Scientist: The target is a carrier domain-containing protein from Pseudonocardiaceae.

Target sequence: MSDNNLAAKVDLTLVDEVEEMVRNTAQLICAEQPDVPEPQSLMDLDSFSMVQILLELENTTGMQLLERFENFREGETFRDLAAFVVTLAAEDDAAAAAGEQPDTPAGAQDPARN

Starting antibody Fv: VH: QVQLQHSGGGLEQPGGSLRISCAASGFTIRNSVMSWVRQAPGKGLQWVSTIIVRISTVHYADSVRGRFTVSRDTSKNMVYLQMNSLRVEDTALYYCVKNENNRNFWGQGTLVTVSS VL: DIQMTQSPATLSVSPGETVTLSCRASQSINRFLAWYRHKAGQAPMILVSGASSRASGAPARFSGSGYGTEFTLTITSLQSEDFAVYYCLQYNDFNLTFGQGTKVEVK

Colleague: Every structure and binding outcome here comes from computation rather than experiment.

Scientist: Numbering each chain sequentially, the first design changes VL Tyr91 to Glu. Is predicted binding increased, decreased or unchanged?

Colleague: Decreased. In the template, our best design so far, this CDR-L3 tyrosine rests against target Asp46 and Phe48. Glutamate yields no reliable pose, plausibly because it trades an aromatic ring for a negative charge beside an aspartate.

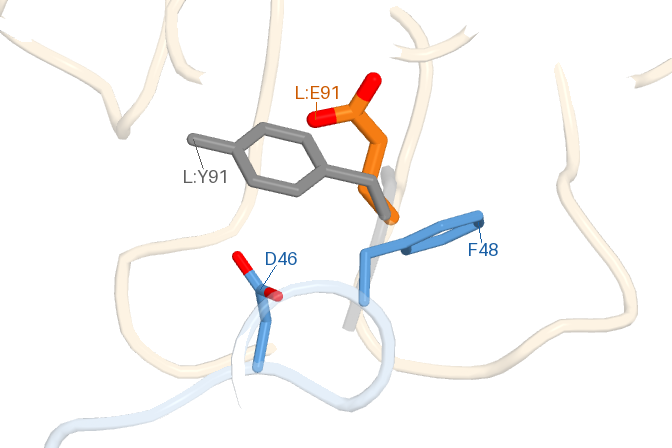
VL Tyr91 to Glu, overlaid on the template's pose near target Asp46 and Phe48, with the old side chain gray, the new one orange and target residues blue. Dashes in these pictures mark polar contacts in a single prediction; only those that persist from model to model count as bonds in the text.

Scientist: Would VL Phe32 to Arg be a gain or a loss?

Colleague: A large predicted loss. The CDR-L1 phenylalanine lies against Leu45 and Asp46 in a target loop, and with arginine the complex cannot be placed confidently. A positive charge might seem suited to this acidic loop, but the flat, nonpolar ring appears to matter more.

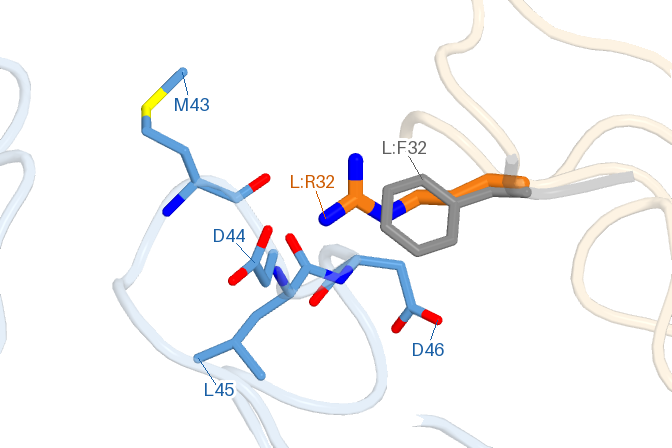
VL Phe32 to Arg, overlaid on the template's pose beside target Met43, Asp44, Leu45 and Asp46.

Scientist: How does the VH Asn101 to Thr design bind compared with the template?

Colleague: About as well, in the prediction. This CDR-H3 asparagine packs against target Ser49 and hydrogen bonds to it. Threonine, also small and polar, keeps the bond without the packing, while VH Asn31 picks up target Leu55. The template stays.

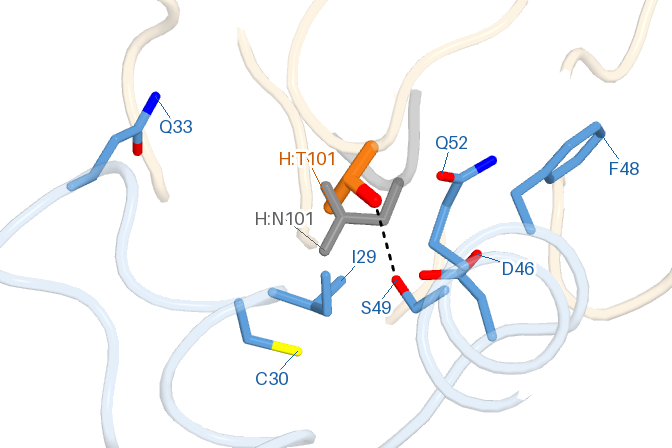
VH Asn101 to Thr, with target residues including Phe48, Ser49 and Gln52.

Scientist: Would VH Asn102 to Arg raise or lower binding?

Colleague: Neither; predicted binding hardly moves. The asparagine, also in CDR-H3, only grazes target Gln33. Arginine reaches further, forming a salt bridge with target Glu32 and hydrogen bonds to the backbone of Ile29, Cys30 and Ala31. Those additions bring no clear benefit, for reasons the contacts don't reveal, and Asn102 remains.

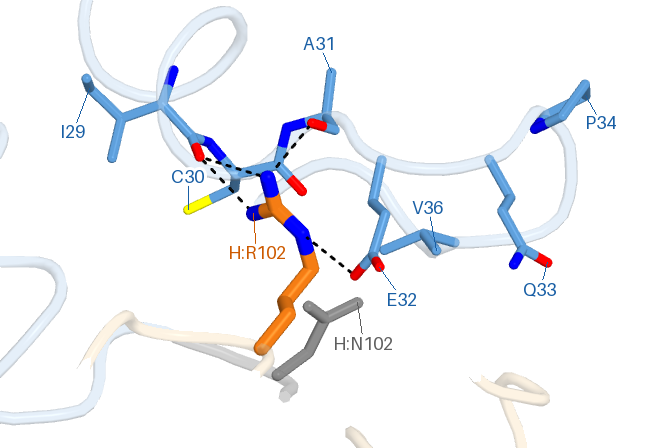
VH Asn102 to Arg, with the target stretch from Ile29 to Pro34.

Scientist: Do VH Arg30 to Met and VH Thr50 to Ile together disrupt association?

Colleague: Yes, modelled association weakens. Arg30 in CDR-H1 brushes target Asn114, and methionine finds no lasting partner. Ile50 in CDR-H2 packs against target Phe48, which threonine only skims. That looks like a reasonable hydrophobic match, yet the pair is dropped, and neither edit can be blamed alone.

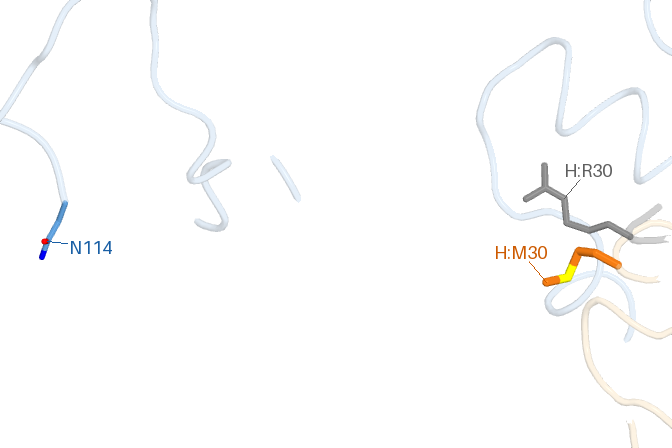
VH Arg30 to Met, with target Asn114.

Scientist: Would VL Asn92 to Arg bind better or worse?

Colleague: Better, by prediction. The CDR-L3 asparagine makes only glancing contact with target Asp46 and Ser47. With arginine, the backbone at this position hydrogen bonds to Ser47, including a main-chain to main-chain bond, and VH Asn31 meets target Leu55. The benefit may come from how the loop sits more than from the new charge. This becomes the template.

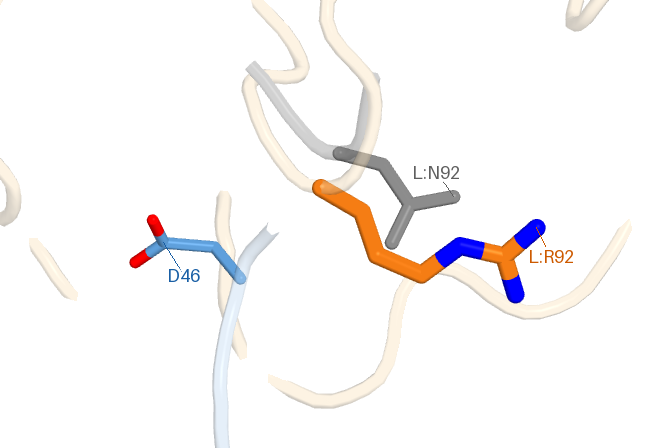
VL Asn92 to Arg, with target Asp46.

Scientist: How would you classify the effect of VL Arg92 to Asp?

Colleague: Predicted binding is decreased. Aspartate keeps one backbone hydrogen bond to target Ser47 but loses the bond between the main chains. VH Asn31 also leaves target Leu55, though VH Asn101 gains a backbone bond to target Gln52. A negative charge near the acidic loop may unsettle the pairing, so Arg92 stays.

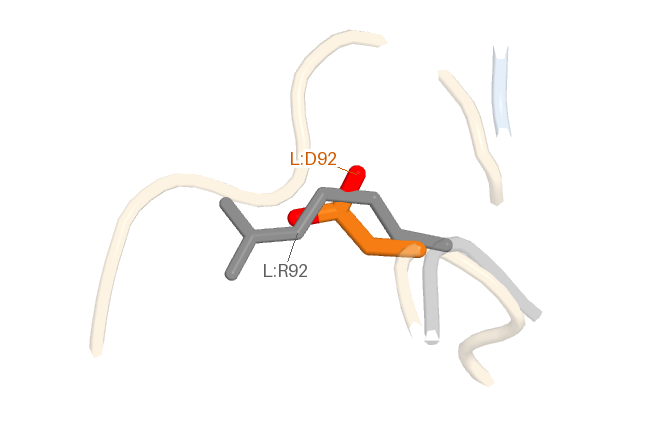
VL Arg92 to Asp, with the old binder overlaid on the new pose and no target residue near enough to draw.

Scientist: Is VL Phe32 to Asn a gain or a loss?

Colleague: A large loss in predicted binding. The ring now spans target Asp44, Leu45 and Asp46, whereas asparagine reaches only Asp46. The pose shifts, and VL Arg92 loses its main-chain pairing with target Ser47. With both a long charged residue and a small polar one faring badly, the broad aromatic face seems important.

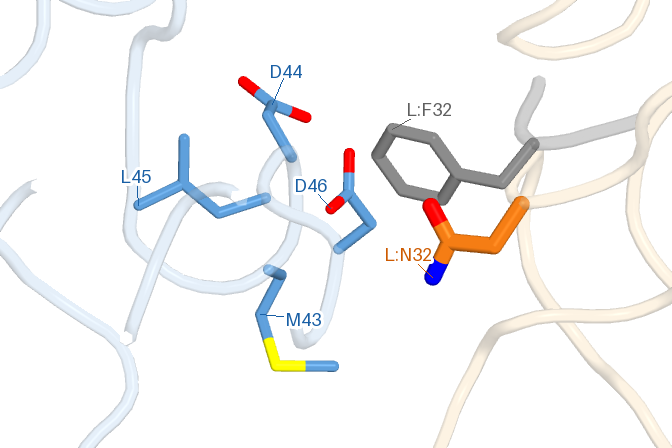
VL Phe32 to Asn, with target Met43, Asp44, Leu45 and Asp46.

Scientist: Describe binding with VH Asn31 to Ala and VL Leu96 to Ile.

Colleague: It is predicted to be weaker than the template's. Alanine in CDR-H1 keeps only a trace of the asparagine's contact with target Leu55. Isoleucine in CDR-L3 still meets target Phe48, as leucine does, but VL Phe32 loses target Asp44. Thinner packing may be the cause, though the two edits can't be separated. Neither is kept.

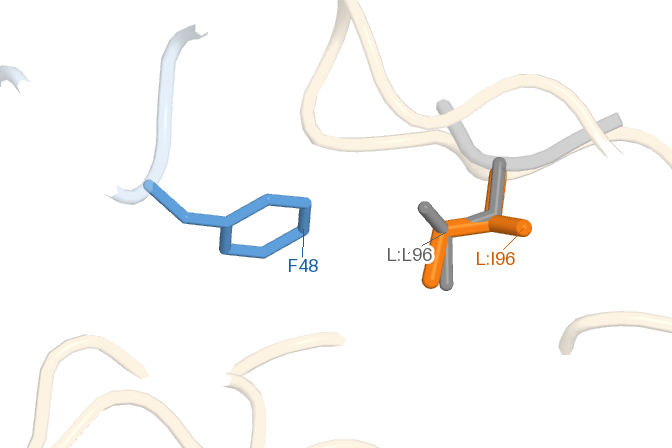
VL Leu96 to Ile, with target Phe48.

Scientist: Should VH Thr50 to Phe raise or lower binding?

Colleague: Lower it sharply, most likely. Threonine sits at the edge of contact with target Phe48, and phenylalanine leaves no credible pose. The space is probably too tight for another ring. Isoleucine here also belongs to a weaker design, although that one carries a second edit.

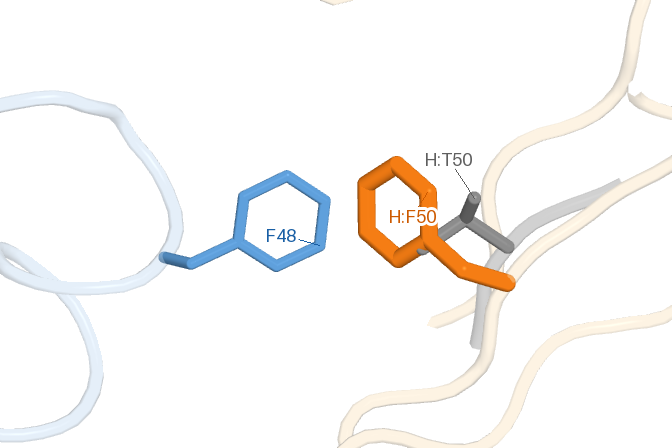
VH Thr50 to Phe, overlaid on the template's pose beside target Phe48.

Scientist: Do VL Ser53 to Met and VL Phe94 to Tyr disrupt association?

Colleague: Yes, the pair weakens predicted association. Ser53 in CDR-L2 just brushes target Pro34, while methionine extends to Asp35 and Val36. Phe94 in CDR-L3 covers target Ser47, Phe48 and Val51, but tyrosine loses Phe48. That could outweigh methionine's new contacts, though this design can't establish it. The template is unchanged.

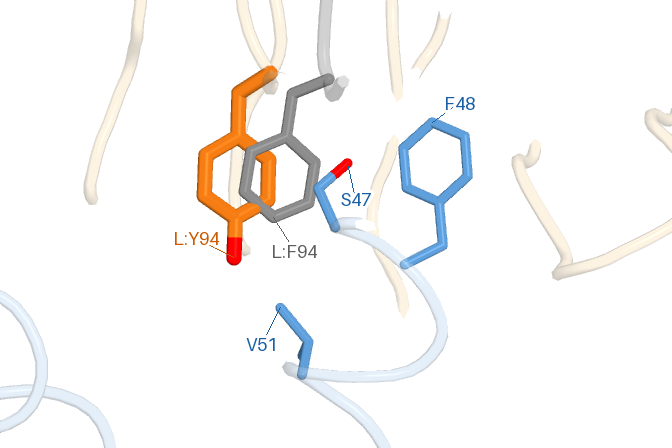
VL Phe94 to Tyr, with target Ser47, Phe48 and Val51.

Scientist: Does VH Arg54 to Gly bind better or worse?

Colleague: Far worse, as modelled. This CDR-H2 arginine forms a salt bridge with Glu58 on a target helix, and glycine has no side chain to replace it. The pose moves and VH Asn31 loses target Leu55, although VL Tyr91 gains a backbone bond to target Ser47. The charge pair probably anchors this side, and glycine may also loosen the loop.

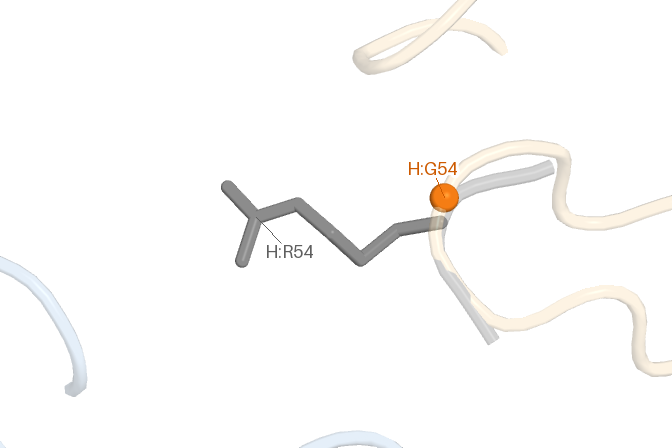
VH Arg54 to Gly, with the old binder overlaid on the new pose and no target residue near enough to draw.

Scientist: With VL Asp93 to Glu and VL Leu96 to Tyr, is binding increased, decreased or unchanged?

Colleague: Increased, according to the prediction, though the local contacts don't explain it. Asp93 skims target Ser47 and Phe48, and glutamate skims only Ser47. Tyr96 trades leucine's packing against target Phe48 for light contact with Asp46 and Phe48.

Elsewhere, VH Asn101 gains target Phe48, VL Ser53 hydrogen bonds to target Asp35, and VL Arg92 bonds to the backbone of target Met43. Meanwhile VH Asn31, VH Val33 and VL Tyr91 lose target Leu55, Val51 and Asp46, respectively. The interface may simply settle more favorably. Both edits enter the template, with the credit unassigned.

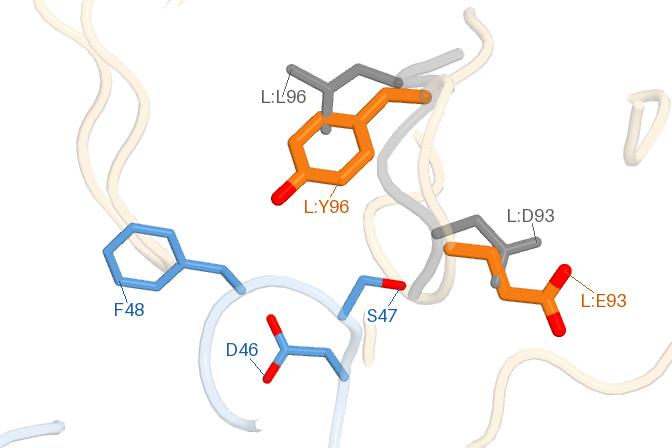
VL Asp93 to Glu and VL Leu96 to Tyr, with target Asp46, Ser47 and Phe48.

Scientist: Would VH Ile55 to Leu be a gain or a loss?

Colleague: Neither one, in the model. Both isomers lie against target Leu66 and Glu67, so this CDR-H2 site seems to accept either shape. VH Arg54 exchanges packing against target Leu55 for a salt bridge with Glu67, and VH Asn31 regains Leu55, with no clear net effect. Ile55 stays.

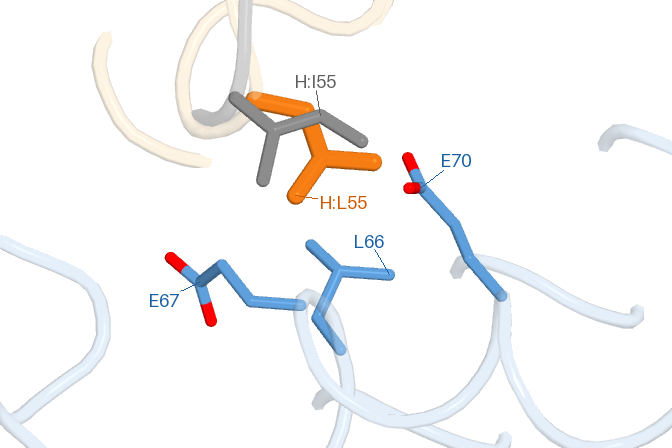
VH Ile55 to Leu, with the old binder overlaid on the new pose near target Leu66, Glu67 and Glu70.

Scientist: How does VL Phe94 to Tyr, on its own, compare with the present template?

Colleague: It is predicted to bind much more weakly. Phenylalanine here packs against target Ser47 and Phe48, and its backbone hydrogen bonds to Ser47. Tyrosine gives no dependable pose. Its hydroxyl probably lacks room or a partner, which suggests it also contributes to the loss when paired with VL Met53.

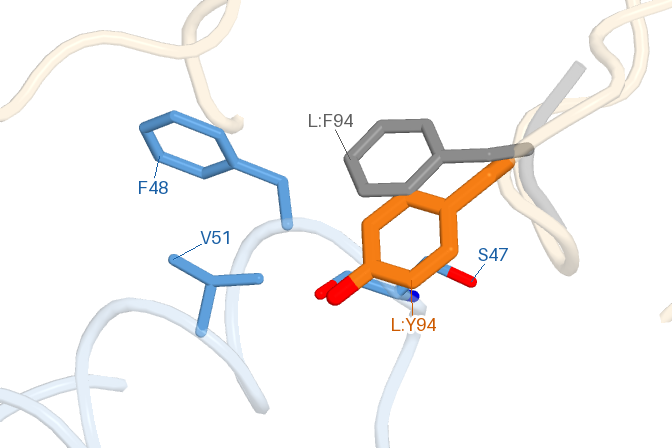
VL Phe94 to Tyr, overlaid on the template's pose beside target Ser47, Phe48 and Val51.

Scientist: Would you expect VL Arg92 to Thr to raise or lower binding?

Colleague: Raise it, most likely. Threonine gives up arginine's hydrogen bonds to the backbone of target Met43 and Leu45 but keeps both backbone bonds to Ser47. VH Arg54 adds a salt bridge with target Glu67, VH Asn31 regains target Leu55, and the framework residue VL Ser49 bonds to target Gln33. Lost are VH Arg54's packing against target Leu55, VL Ser53's bond to target Asp35 and VL Phe94's backbone bond to target Ser47.

So position 92 needs no positive charge. Arginine and threonine share the main-chain pairing that asparagine and aspartate lack, and compact threonine may hold it more comfortably. This becomes the template.

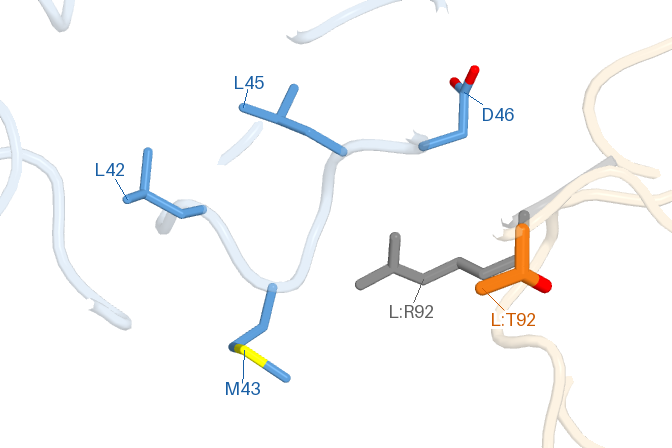
VL Arg92 to Thr, with target Leu42, Met43, Leu45 and Asp46.

Scientist: Which design is best overall?

Colleague: That last one, carrying VL Asn92 to Thr, Asp93 to Glu and Leu96 to Tyr, all in CDR-L3. Its modelled interface is confident, and its predicted binding is far better than the starting design's.

Final sequence: VH: QVQLQHSGGGLEQPGGSLRISCAASGFTIRNSVMSWVRQAPGKGLQWVSTIIVRISTVHYADSVRGRFTVSRDTSKNMVYLQMNSLRVEDTALYYCVKNENNRNFWGQGTLVTVSS VL: DIQMTQSPATLSVSPGETVTLSCRASQSINRFLAWYRHKAGQAPMILVSGASSRASGAPARFSGSGYGTEFTLTITSLQSEDFAVYYCLQYTEFNYTFGQGTKVEVK

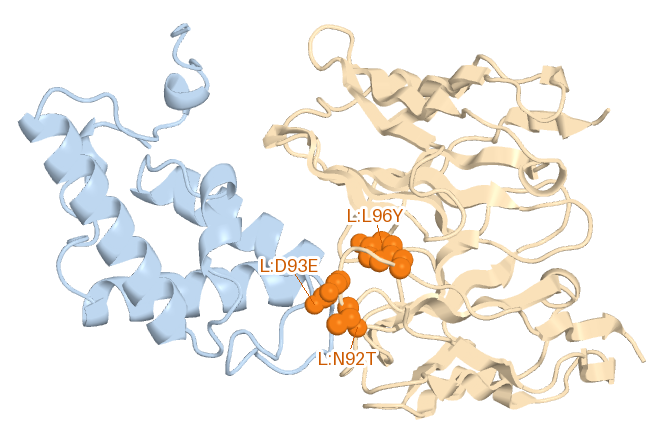
The whole final complex, with the target pale blue, the binder pale orange and side chains that differ from the start as orange spheres.

Scientist: What does this target want from a binder?

Colleague: The predictions favor aromatic rings against the target's stretch from Asp44 to Val51. That means phenylalanine at VL 32 across Asp44 to Asp46, tyrosine at VL 91 by Asp46, and phenylalanine at VL 94 over Ser47, Phe48 and Val51. VH Val33, Asn99 and Asn101 also surround target Phe48. At VL 92 they favor a residue that lets the backbone pair with target Ser47, with threonine the best tried, alongside the combination of VL Glu93 and Tyr96. On VH, they favor Arg54 facing target Glu58 and Glu67, and isoleucine or leucine at 55 against target Leu66.

They argue against acidic residues at VL 91 or 92, charged or small polar replacements at VL 32, an added hydroxyl at VL 94, a bulky ring at VH 50 and glycine at VH 54. Extra contacts alone, like those of VH Arg102, need not improve predicted binding.